# Antibody Fv design against a ubiquinol-cytochrome C chaperone

Target, from Hyphomicrobiales (possibly one domain of the protein): MIFNFFRRGRNDPAVTAVYVAIVAQARQPHFYARLGVPDTLEGRFDMMVLHAVLLFHRFSGEGAAARDFGQKVFDTFFLDMDRSLRELGASDEGMKKKITRMAEVFYGCADAYASALDAGDDAALALALDRNVFMNAPDGAQTESRSLADYTRAASGALAAQDPAAIVAGTLTWIDPAPFGPRSGGTTGANASPERVE

Starting Fv: VH: EVQLVESGGGLVQPGGSLRLSCAASGFNLRFRLMTWVRQAPGKGLEWVSYIYMPSDSTYYADSVKGRFTISRDNSKNTLYLQMNSLRAEDTAVYYCARMFFVLDHSYMDVWGQGTLVTVSS VL: DIQMTQSPSSLSASVGDRVTITCQASQDISDYLNWYQQKPGKAPKLLIYDATSLQTGVPSRFSGSGSGTDFTFTISSLQPEDIATYYCQQSYKYPSTFGQGTKVEIK

In silico complex, binder last:
């Protein structure tokens, strides 16, 4: 293996604790019940990617130790995906393609979300979330993309306020998604217009 | 569209120094494993260096270790190779490449067009 | 270091021929083997990753097989645009190493 230090970090209790916190936050019912994230394996994967990217983005300006910790969380995420797919009966051949596709989605989301966050471009962030989380969602997903973008911006800000040494020690807190939308549910449908992304 | 563009190659005397640049567009370097590969005239491909951007880990071929330094500037989305104490055997086309990496598997999925370095007295 | 030995060093074949290139690793590398195409004057291009998996956008006439130490790359029906040098590369162990290349030409 080219990078043996990845294997040394996979049993780290702090890495596991942060990964568990990501999974727990990505499964908050508000995202699915109120914001219209599809309650499917794909939608749940997309929400885990969102929160993992927020952690990567948080650490991209930090020293090597924090960035290495972020890498260990990434490795744990994909090991967990590999185990889950094998438990569903995926073949070894089909596994390579599925894991490769999932990693392509992760890298694409990391580029899009981090770029929008760095630029302070809320419209770009909402568009990126619409494409990556709501592509196959029912009608009306446009307004929920803005609510999810507001959440994502706030969650990014809250991570920025946390001590990176505490996160590397396994202490990560997430904000409550409940205050963020739905806009569609919070506004009347009387004047709702069809909105097109693109 | 994902693209890598190398620059900074040229003619240099033995013992000299040169810095190569690799400008990336269409993706963010800071989340990727990046590599330099060289090809001497009429010869095969030889790996030179890796940098794993997320952890900032660097690796070098024995033939260049201590003489070459891989680095990056995330604000310019640019990878660098600082080459010191150059020798005639360092004469090659130098390619930068992006590596796809997940679960111990890796491959070079995007390549630049290369830049020629000639070391001659 | 893991040595990668390709055979043959060069070959000539007619359009439509089946072309086979072999790559042998000096030790077991599982399926950590990639194949690249380099057309004259161009950068290498990934064709096959992890011994058998076809990269997106690569024509289905290209295929790879094998594991362990012995690997095979096949062009099922050679086309004029397939004139290139082909390289195998192991990604199992630092330092990563390439085969010496196989030059493929049209008769």
């Amino acid at each position: 293996m080219i990078f043996n230090f990845f294997r040394r970090g996979r049993n780290d209790p702090a890495v596991t604790a942060v990964y568990v916190a990501i999974v727990a936050q990505a499964r908050q019912p508000h995202f699915y019940a109120r914001l219209g994230v599809p309650d499917t394996l794909e939608g749940r994967f997309d929400m885990m990617v969102l929160h993992a990217v927020l952690l990567f983005h948080r650490f991209s300006g930090e020293g090597a130790a924090a960035r290495d910790f972020g890498q260990k969380v990434f490795d744990t995420f994909f090991l967990d995906m590999d185990r889950s797919l094998r438990e569903l009966g995926a073949s070894d051949e089909g596994m390579k393609k599925k894991i490769t596709r999932m990693a392509e989605v992760f890298y694409g989301c990391a580029d899009a979300y981090a770029s929008a966050l760095d630029a302070g471009d809320d419209a770009a962030l909402a568009l990126a979330l619409d494409r990556n989380v709501f592509m196959n969602a029912p009608d009306g997903a446009q307004t929920e993309s803005r609510s999810l973008a507001d959440y994502t911006r706030a969650a990014s800000g809250a991570l920025a306020a946390q001590d990176p040494a505490a996160i590397v020690a396994g202490t990560l807190t997430w904000i409550d998604p409940a205050p963020f939308g739905p806009r569609s549910g919070g506004t009347t449908g009387a004047n709702a217009s069809p909105e097109r992304v693109e | 569209e994902v693209q890598l563009v190398e620059s900074g190659g040229g003619l240099v005397q033995p013992g000299g120094s040169l810095r190569l640049s690799c400008a990336a567009s269409g993706f963010n370097l800071r989340f990727r494993l990046m590599t330099w590969v060289r090809q001497a005239p009429g010869k095969g491909l030889e790996w030179v260096s890796y940098i794993y951007m997320p952890s900032d880990s660097t690796y070098y071929a024995d033939s260049v270790k201590g003489r070459f330094t891989i680095s990056r500037d995330n604000s310019k989305n640019t990878l660098y190779l600082q080459m010191n104490s150059l020798r005639a055997e360092d004469t090659a086309v130098y390619y930068c490449a992006r590596m796809f990496f997940v679960l111990d598997h890796s491959y070079m999925d995007v390549w630049g067009q290369g830049t020629l370095v000639t070391v001659s007295s | 270091d893991i040595q990668m030995t390709q055979s043959p060093s060069s070959l000539s074949a007619s359009v439509g021929d089946r072309v086979t290139i072999t790559c042998q690793a000096s030790q077991d590398i599982s399926d950590y083997l990639n194949w690249y195409q380099q057309k004259p004057g161009k950068a290498p291009k990934l064709l096959i990753y992890d011994a058998t998996s076809l990269q997106t956008g690569v024509p289905s006439r290209f295929s790879g097989s094998g594991s362990g130490t012995d690997f095979t790359f096949t062009i099922s029906s050679l086309q004029p645009e397939d004139i290139a040098t082909y390289y195998c590369q192991q990604s199992y162990k630092y330092p990563s190493t390439f085969g010496q290349g196989t030059k493929v030409e049209i008769k």

The site was mostly helical. In the starting design, CDR-H3 lay against Phe78, Leu79, Ile99, Ala103 and Tyr107, and heavy-chain side chains also met Phe3. Salt bridges reached Arg7, Arg67, Lys96 and Asp118.

H: and L: mark the binder's heavy and light chains, and unprefixed residues belong to the target. Numbering is sequential along each chain. All structures and binding effects were computed, not measured. Each candidate was made from, and compared with, the best design so far, called the working design.

## 1. H:F31M/H:D56G/H:D104R/L:D31E

H:F31M/H:D56G/H:D104R/L:D31E appeared highly detrimental to predicted binding, with no reliable pose. H:Phe31 had rested against Ala110 and Ala114, while H:Asp56, H:Asp104 and L:Asp31 had paired with Arg67, Arg7 and Lys96. Removing one negative charge and reversing another may have been costly opposite those arginines.

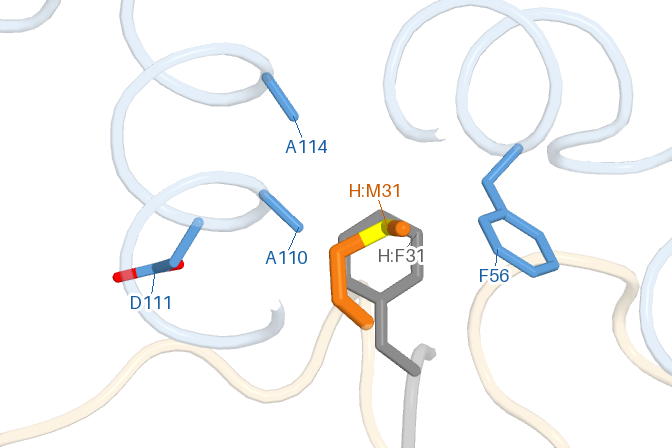
H:F31M beside Phe56, Ala110, Asp111 and Ala114, with the old side chain gray, the new one orange and target residues blue. The close-ups each come from a single predicted structure, whose polar contacts are dashed; the discussion ignores those that don't recur across predictions.

## 2. H:R32F/H:Y52R/H:P54Y/H:F101P

H:R32F/H:Y52R/H:P54Y/H:F101P sharply diminished modelled binding and left the placement uncertain. H:Arg32 had contacted Tyr107, and H:Tyr52 and the H:Pro54 backbone had hydrogen-bonded to Gln71 and Arg67, respectively. H:Phe101 had met Phe3 and Phe6 and made a backbone hydrogen bond to Tyr107. Proline lacks an amide hydrogen and could have disrupted that bond, though its effect was not isolated.

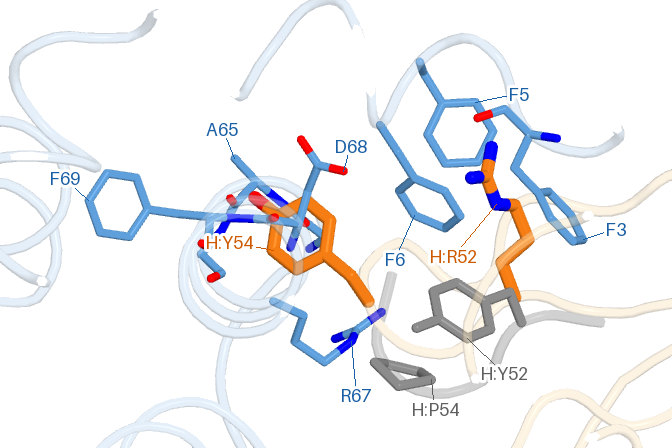
H:P54Y and H:Y52R laid onto the earlier design's pose, near Phe3, Phe6, Arg67 and Asp68.

## 3. H:F31V/H:Y50W/L:D31Y/L:Y94D

H:F31V/H:Y50W/L:D31Y/L:Y94D gave a large predicted loss in affinity and no dependable complex. Valine offered less surface to Ala110 and Ala114, tryptophan added bulk where H:Tyr50 had met Phe3, and L:Tyr31 could not form a salt bridge to Lys96. L:Tyr94 had only grazed Ile2. Any of these changes might have contributed.

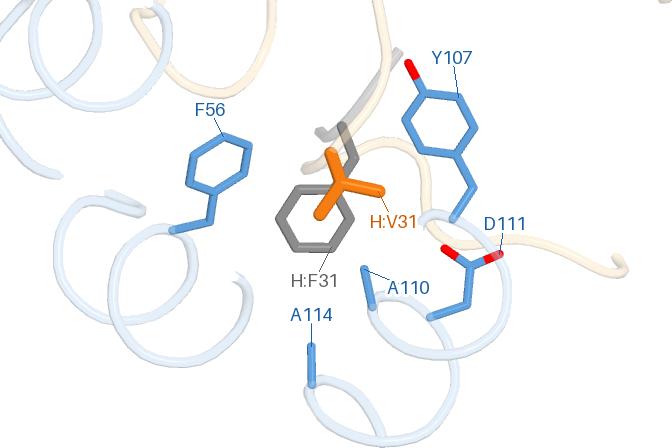
H:F31V with Phe56, Tyr107, Ala110, Asp111 and Ala114.

## 4. L:T52Q

Given L:T52Q, the candidate was expected to roughly equal the working design, and it was not kept. This CDR-L2 residue traded a glancing contact with Lys96 for one with Glu93, suggesting a peripheral position. H:Tyr52 lost contact with Phe6, and H:Phe101 with Phe3, at little apparent cost.

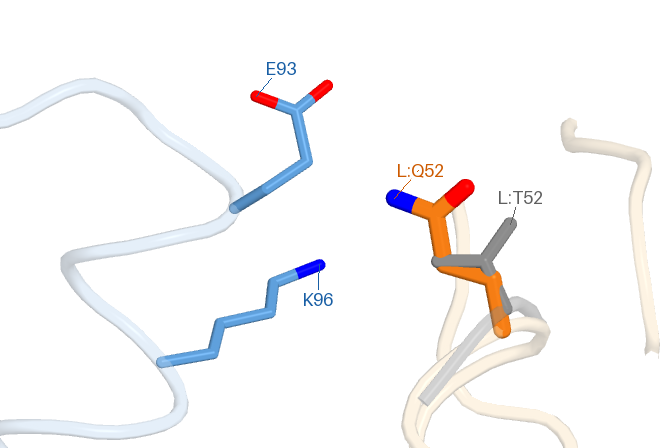
L:T52Q near Glu93 and Lys96.

## 5. H:R30K

With H:R30K, predicted affinity fell below that of the working design. Both residues formed a salt bridge with Asp118, so the contacts did not explain the drop. Arginine's longer reach and broader hydrogen-bonding group may have suited this CDR-H1 position better.

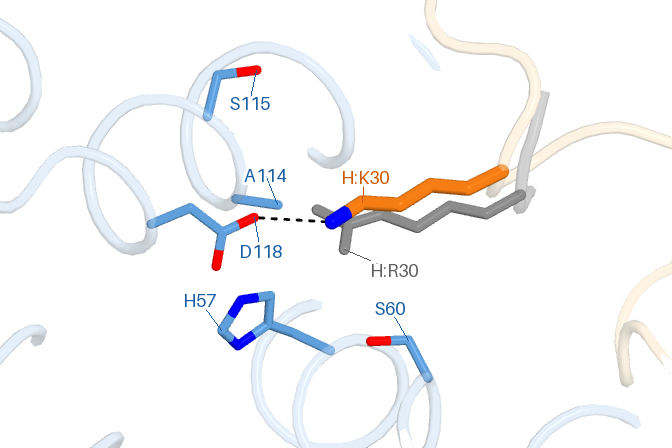
H:R30K with His57, Ser60, Ala114, Ser115 and Asp118.

## 6. H:F27L/L:D31E

The binder with H:F27L/L:D31E was predicted to bind far less avidly, and its pose was unresolved. H:Phe27 had merely brushed Asp111 but may have supported CDR-H1 from within. Glutamate kept the charge facing Lys96 while lengthening the side chain. L:D31E had also been in candidate 1, but neither case isolated it.

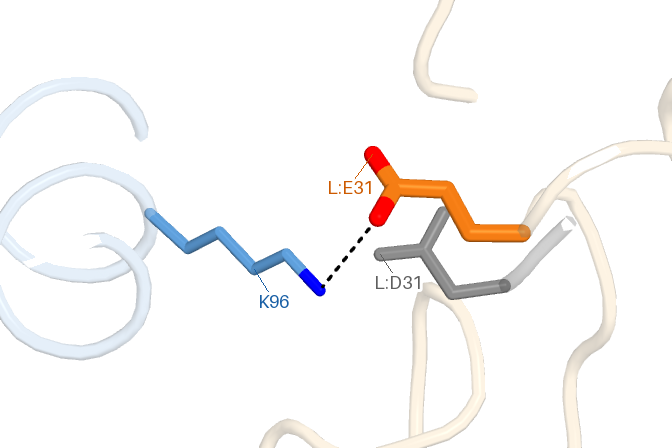
L:D31E beside Lys96.

## 7. H:M53Q/H:S57E

H:M53Q/H:S57E appeared beneficial to predicted binding and entered the working design. In CDR-H2, H:Met53 had hardly reached Arg67, whereas H:Gln53 made a backbone hydrogen bond to it. H:Ser57 had lacked a steady partner, while H:Glu57 lay against Phe6. Elsewhere, H:Tyr59 gained contact with Phe6, H:Phe101 with Arg7 and H:Val102 with Phe74. The pair may have reseated the loops, but neither substitution could be credited alone.

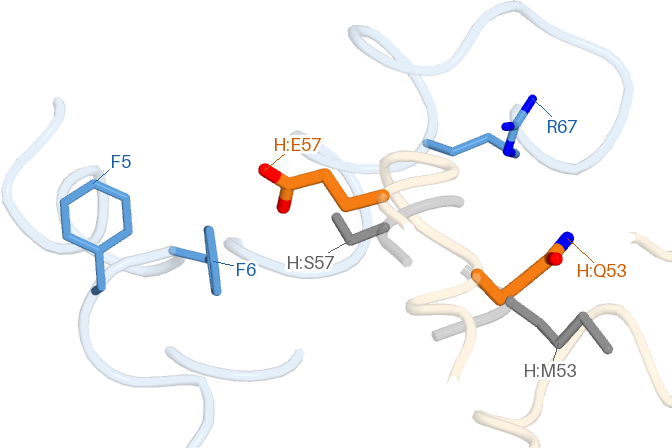
H:M53Q and H:S57E with Phe5, Phe6 and Arg67.

## 8. H:F27H/H:F31Y/H:R32Q/H:F101V

Modelled binding was greatly reduced by H:F27H/H:F31Y/H:R32Q/H:F101V, and no trustworthy pose emerged. Histidine made H:27 more polar, tyrosine brought a hydroxyl toward nonpolar Phe56, Ala110 and Ala114, and glutamine removed the cation beside Tyr107. Valine shortened a side chain that had met Phe3 and Arg7. The combined CDR-H1 changes were a plausible, unproven cause.

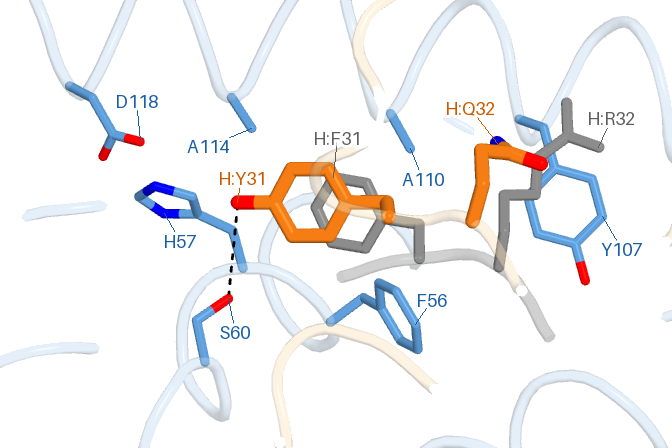
H:F31Y and H:R32Q near Phe56, Tyr107, Ala110 and Ala114.

## 9. H:R30L/H:S55M

H:R30L/H:S55M brought a steep loss in computed affinity, without a settled binding mode. Leucine could not replace the salt bridge to Asp118, and even lysine had been unfavorable there. Methionine might also have crowded Ala64, Arg67 and Asp68, which H:Ser55 had only skimmed.

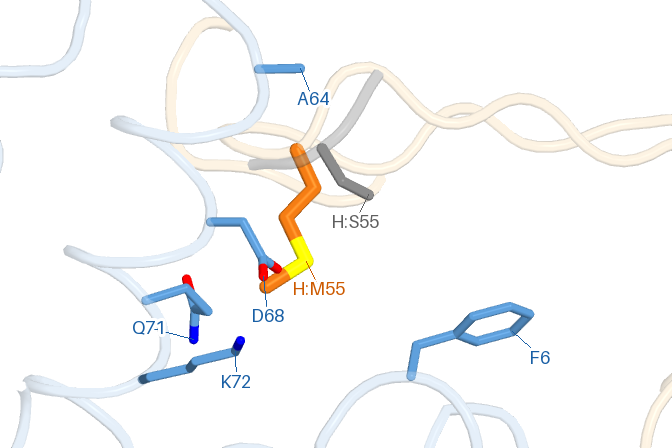
H:S55M laid onto the earlier design's pose, near Ala64, Asp68, Gln71 and Lys72.

## 10. H:D56N/H:V102E

Given H:D56N/H:V102E, binding was expected to fall far short of the working design, and the pose was uncertain. Asparagine removed the charge paired with Arg67. Glutamate introduced one where H:Val102 had nestled among Phe74, Phe78, Ile99 and Ala103. Burying a carboxylate there would probably be costly, although the two effects were not separated.

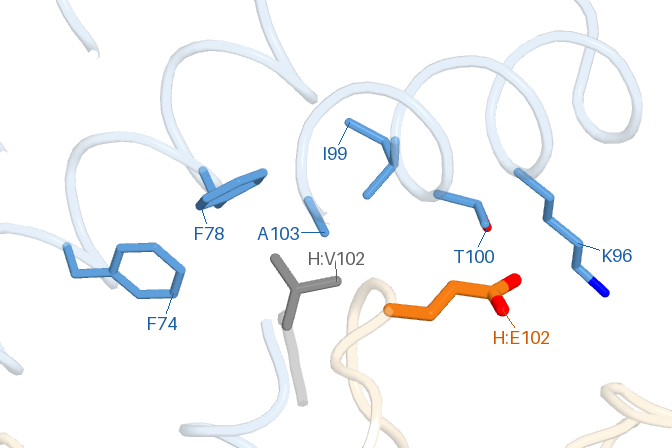
H:V102E among Phe74, Phe78, Ile99 and Ala103.

## 11. H:P54L

With H:P54L, predicted affinity improved, and the substitution was carried forward. H:Pro54 had contacted Arg67 and Gln71, with backbone hydrogen bonds to Arg67 and Asp68. Leucine gave up those bonds and reached Phe56, Gly70, Gln71 and Phe74, suggesting that it filled a nonpolar recess.

H:Gln53 also gained contact with Phe74 and a hydrogen bond to Tyr107, and H:Arg30 bonded to Ser60. The gain came despite H:Leu33, H:Tyr50 and H:Tyr59 losing contact with Phe3, Ile2 and Phe6, respectively.

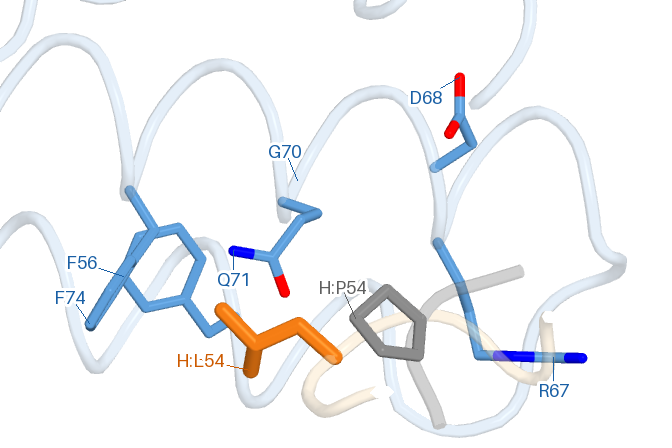
H:P54L with Phe56, Arg67, Asp68, Gly70, Gln71 and Phe74.

## 12. H:D56K/H:L103K/H:Y107P/L:S96D

The binder with H:D56K/H:L103K/H:Y107P/L:S96D was expected to bind much more weakly and could not be placed reliably. H:Lys56 set a like charge opposite Arg67. H:Leu103 had covered Phe78, Leu79, Asp82 and Ile99, a largely nonpolar patch that probably suited lysine poorly. H:Tyr107 had grazed Thr100 and L:Ser96 had lacked a steady contact, but replacing them could have altered loop shape.

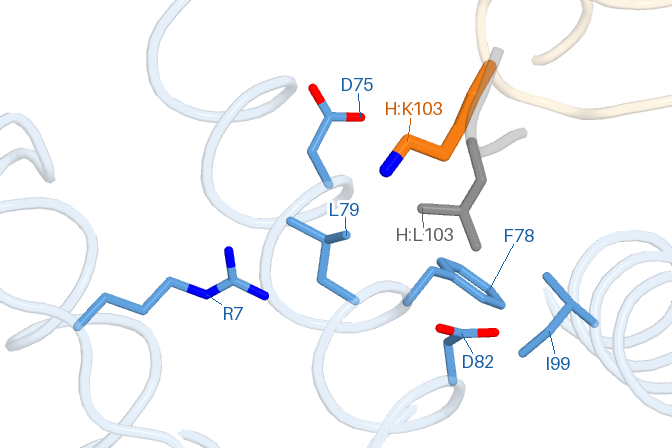
H:L103K near Phe78, Leu79, Asp82 and Ile99.

## 13. H:N28L/H:F101V

H:N28L/H:F101V appeared inconsequential for predicted binding and was not adopted. H:Leu28 kept the backbone hydrogen bond to Asp111 and lay against that residue, giving up asparagine's bond to Ser115. H:Val101 met Phe3 and Phe5 instead of Ile2 and retained the backbone bond to Tyr107. Both bonds thus survived a change of side chain, and H:F101V alone probably did not explain candidate 8.

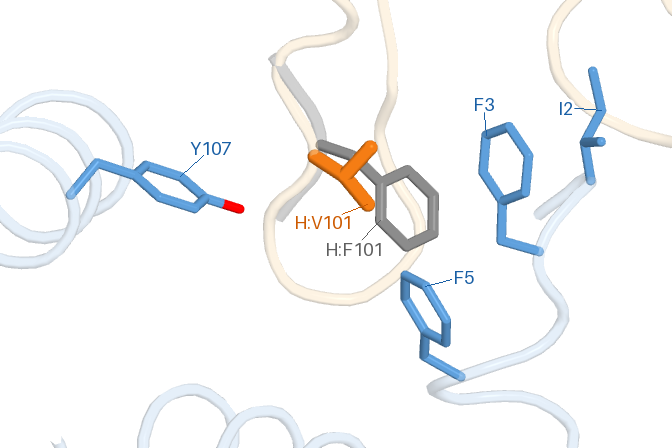
H:F101V with Ile2, Phe3, Phe5 and Tyr107.

## 14. H:Q53V/H:D56E/H:E57I/H:V102L

H:Q53V/H:D56E/H:E57I/H:V102L severely diminished modelled binding and yielded no credible pose. Valine could not supply glutamine's hydrogen bond to Tyr107. Glutamate lengthened the acid facing Arg67, and leucine may have overfilled the space around H:Val102. Isoleucine removed the like charge near Asp68, but any benefit was hidden in the combination.

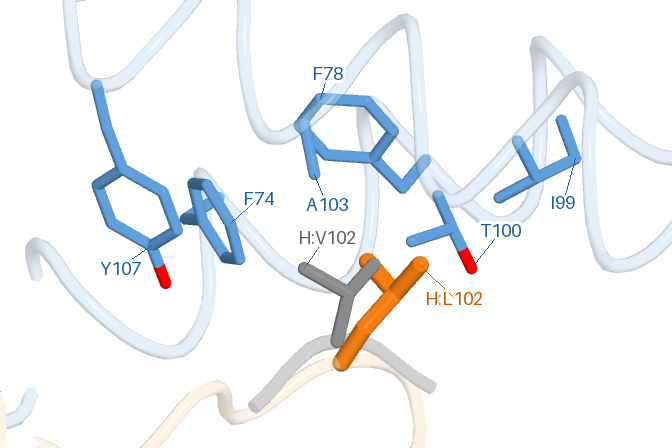
H:V102L among Phe74, Phe78, Ile99, Ala103 and Tyr107.

## 15. H:N28L/H:M99I/L:Y94S/L:S96T

H:N28L/H:M99I/L:Y94S/L:S96T gave a predicted gain in affinity and became the working design. H:Leu28 again lost the bond to Ser115 and kept the backbone bond to Asp111, now also reaching Ala114. H:Met99 had brushed Ile2, whereas H:Ile99 lay against Phe3. L:Thr96 met Ile2 where serine had lacked a partner, and L:94 remained marginal, shifting from Met1 to Ile2.

H:Leu33 and H:Phe101 regained Phe3, and H:Phe101 reached Phe74. H:Val102 lost Phe74, and H:Arg30 lost its bond to Ser60. Better enclosure of the target's N-terminus was a plausible explanation, though no single substitution could be credited.

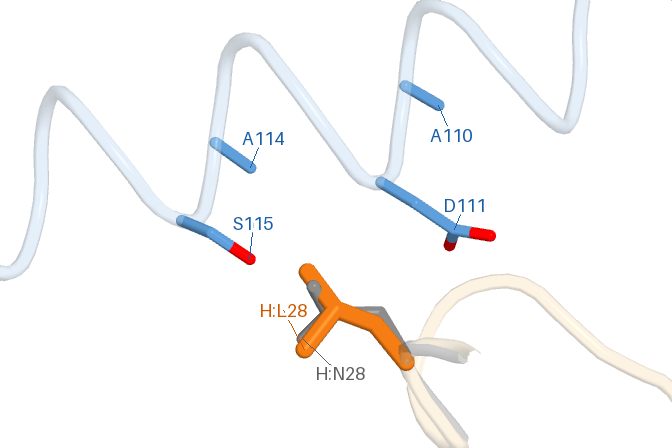
H:N28L with Ala110, Asp111, Ala114 and Ser115.

## What the target wants from a binder

Candidate 15 was the best overall, with a confidently modelled interface and far better predicted binding than the start. It carried H:N28L/H:M53Q/H:P54L/H:S57E/H:M99I/L:Y94S/L:S96T.

Final Fv: VH: EVQLVESGGGLVQPGGSLRLSCAASGFLLRFRLMTWVRQAPGKGLEWVSYIYQLSDETYYADSVKGRFTISRDNSKNTLYLQMNSLRAEDTAVYYCARIFFVLDHSYMDVWGQGTLVTVSS VL: DIQMTQSPSSLSASVGDRVTITCQASQDISDYLNWYQQKPGKAPKLLIYDATSLQTGVPSRFSGSGSGTDFTFTISSLQPEDIATYYCQQSYKSPTTFGQGTKVEIK

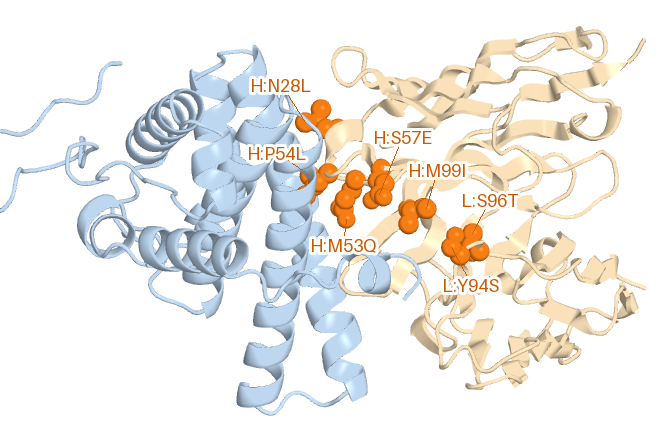
The final complex, with the target pale blue, the binder pale orange and side chains differing from the start as orange spheres.

The predictions favored nonpolar side chains across the helical face. Leucine at H:54, against Phe56 and Phe74, was the only gain traced to one substitution. H:Phe31 covered Ala110 and Ala114, H:Phe100 lay against Tyr107, and H:Val102 and H:Leu103 covered Phe78 and Ile99. Near the N-terminus, the favored design surrounded Phe3 with H:Leu33, H:Tyr50, H:Tyr52, H:Ile99 and H:Phe101, and placed L:Thr96 against Ile2.

Among polar contacts, the predictions favored arginine at H:30 for Asp118 and retained aspartates at H:56 and L:31 for Arg67 and Lys96. H:Gln53 and the H:101 backbone supplied hydrogen bonds to Tyr107.

They argued against lysine at H:30 and, less directly, against charges at H:102 or H:103 and replacement of H:Phe31, H:Asp56 or L:Asp31. Those latter cautions rested only on candidates with several substitutions.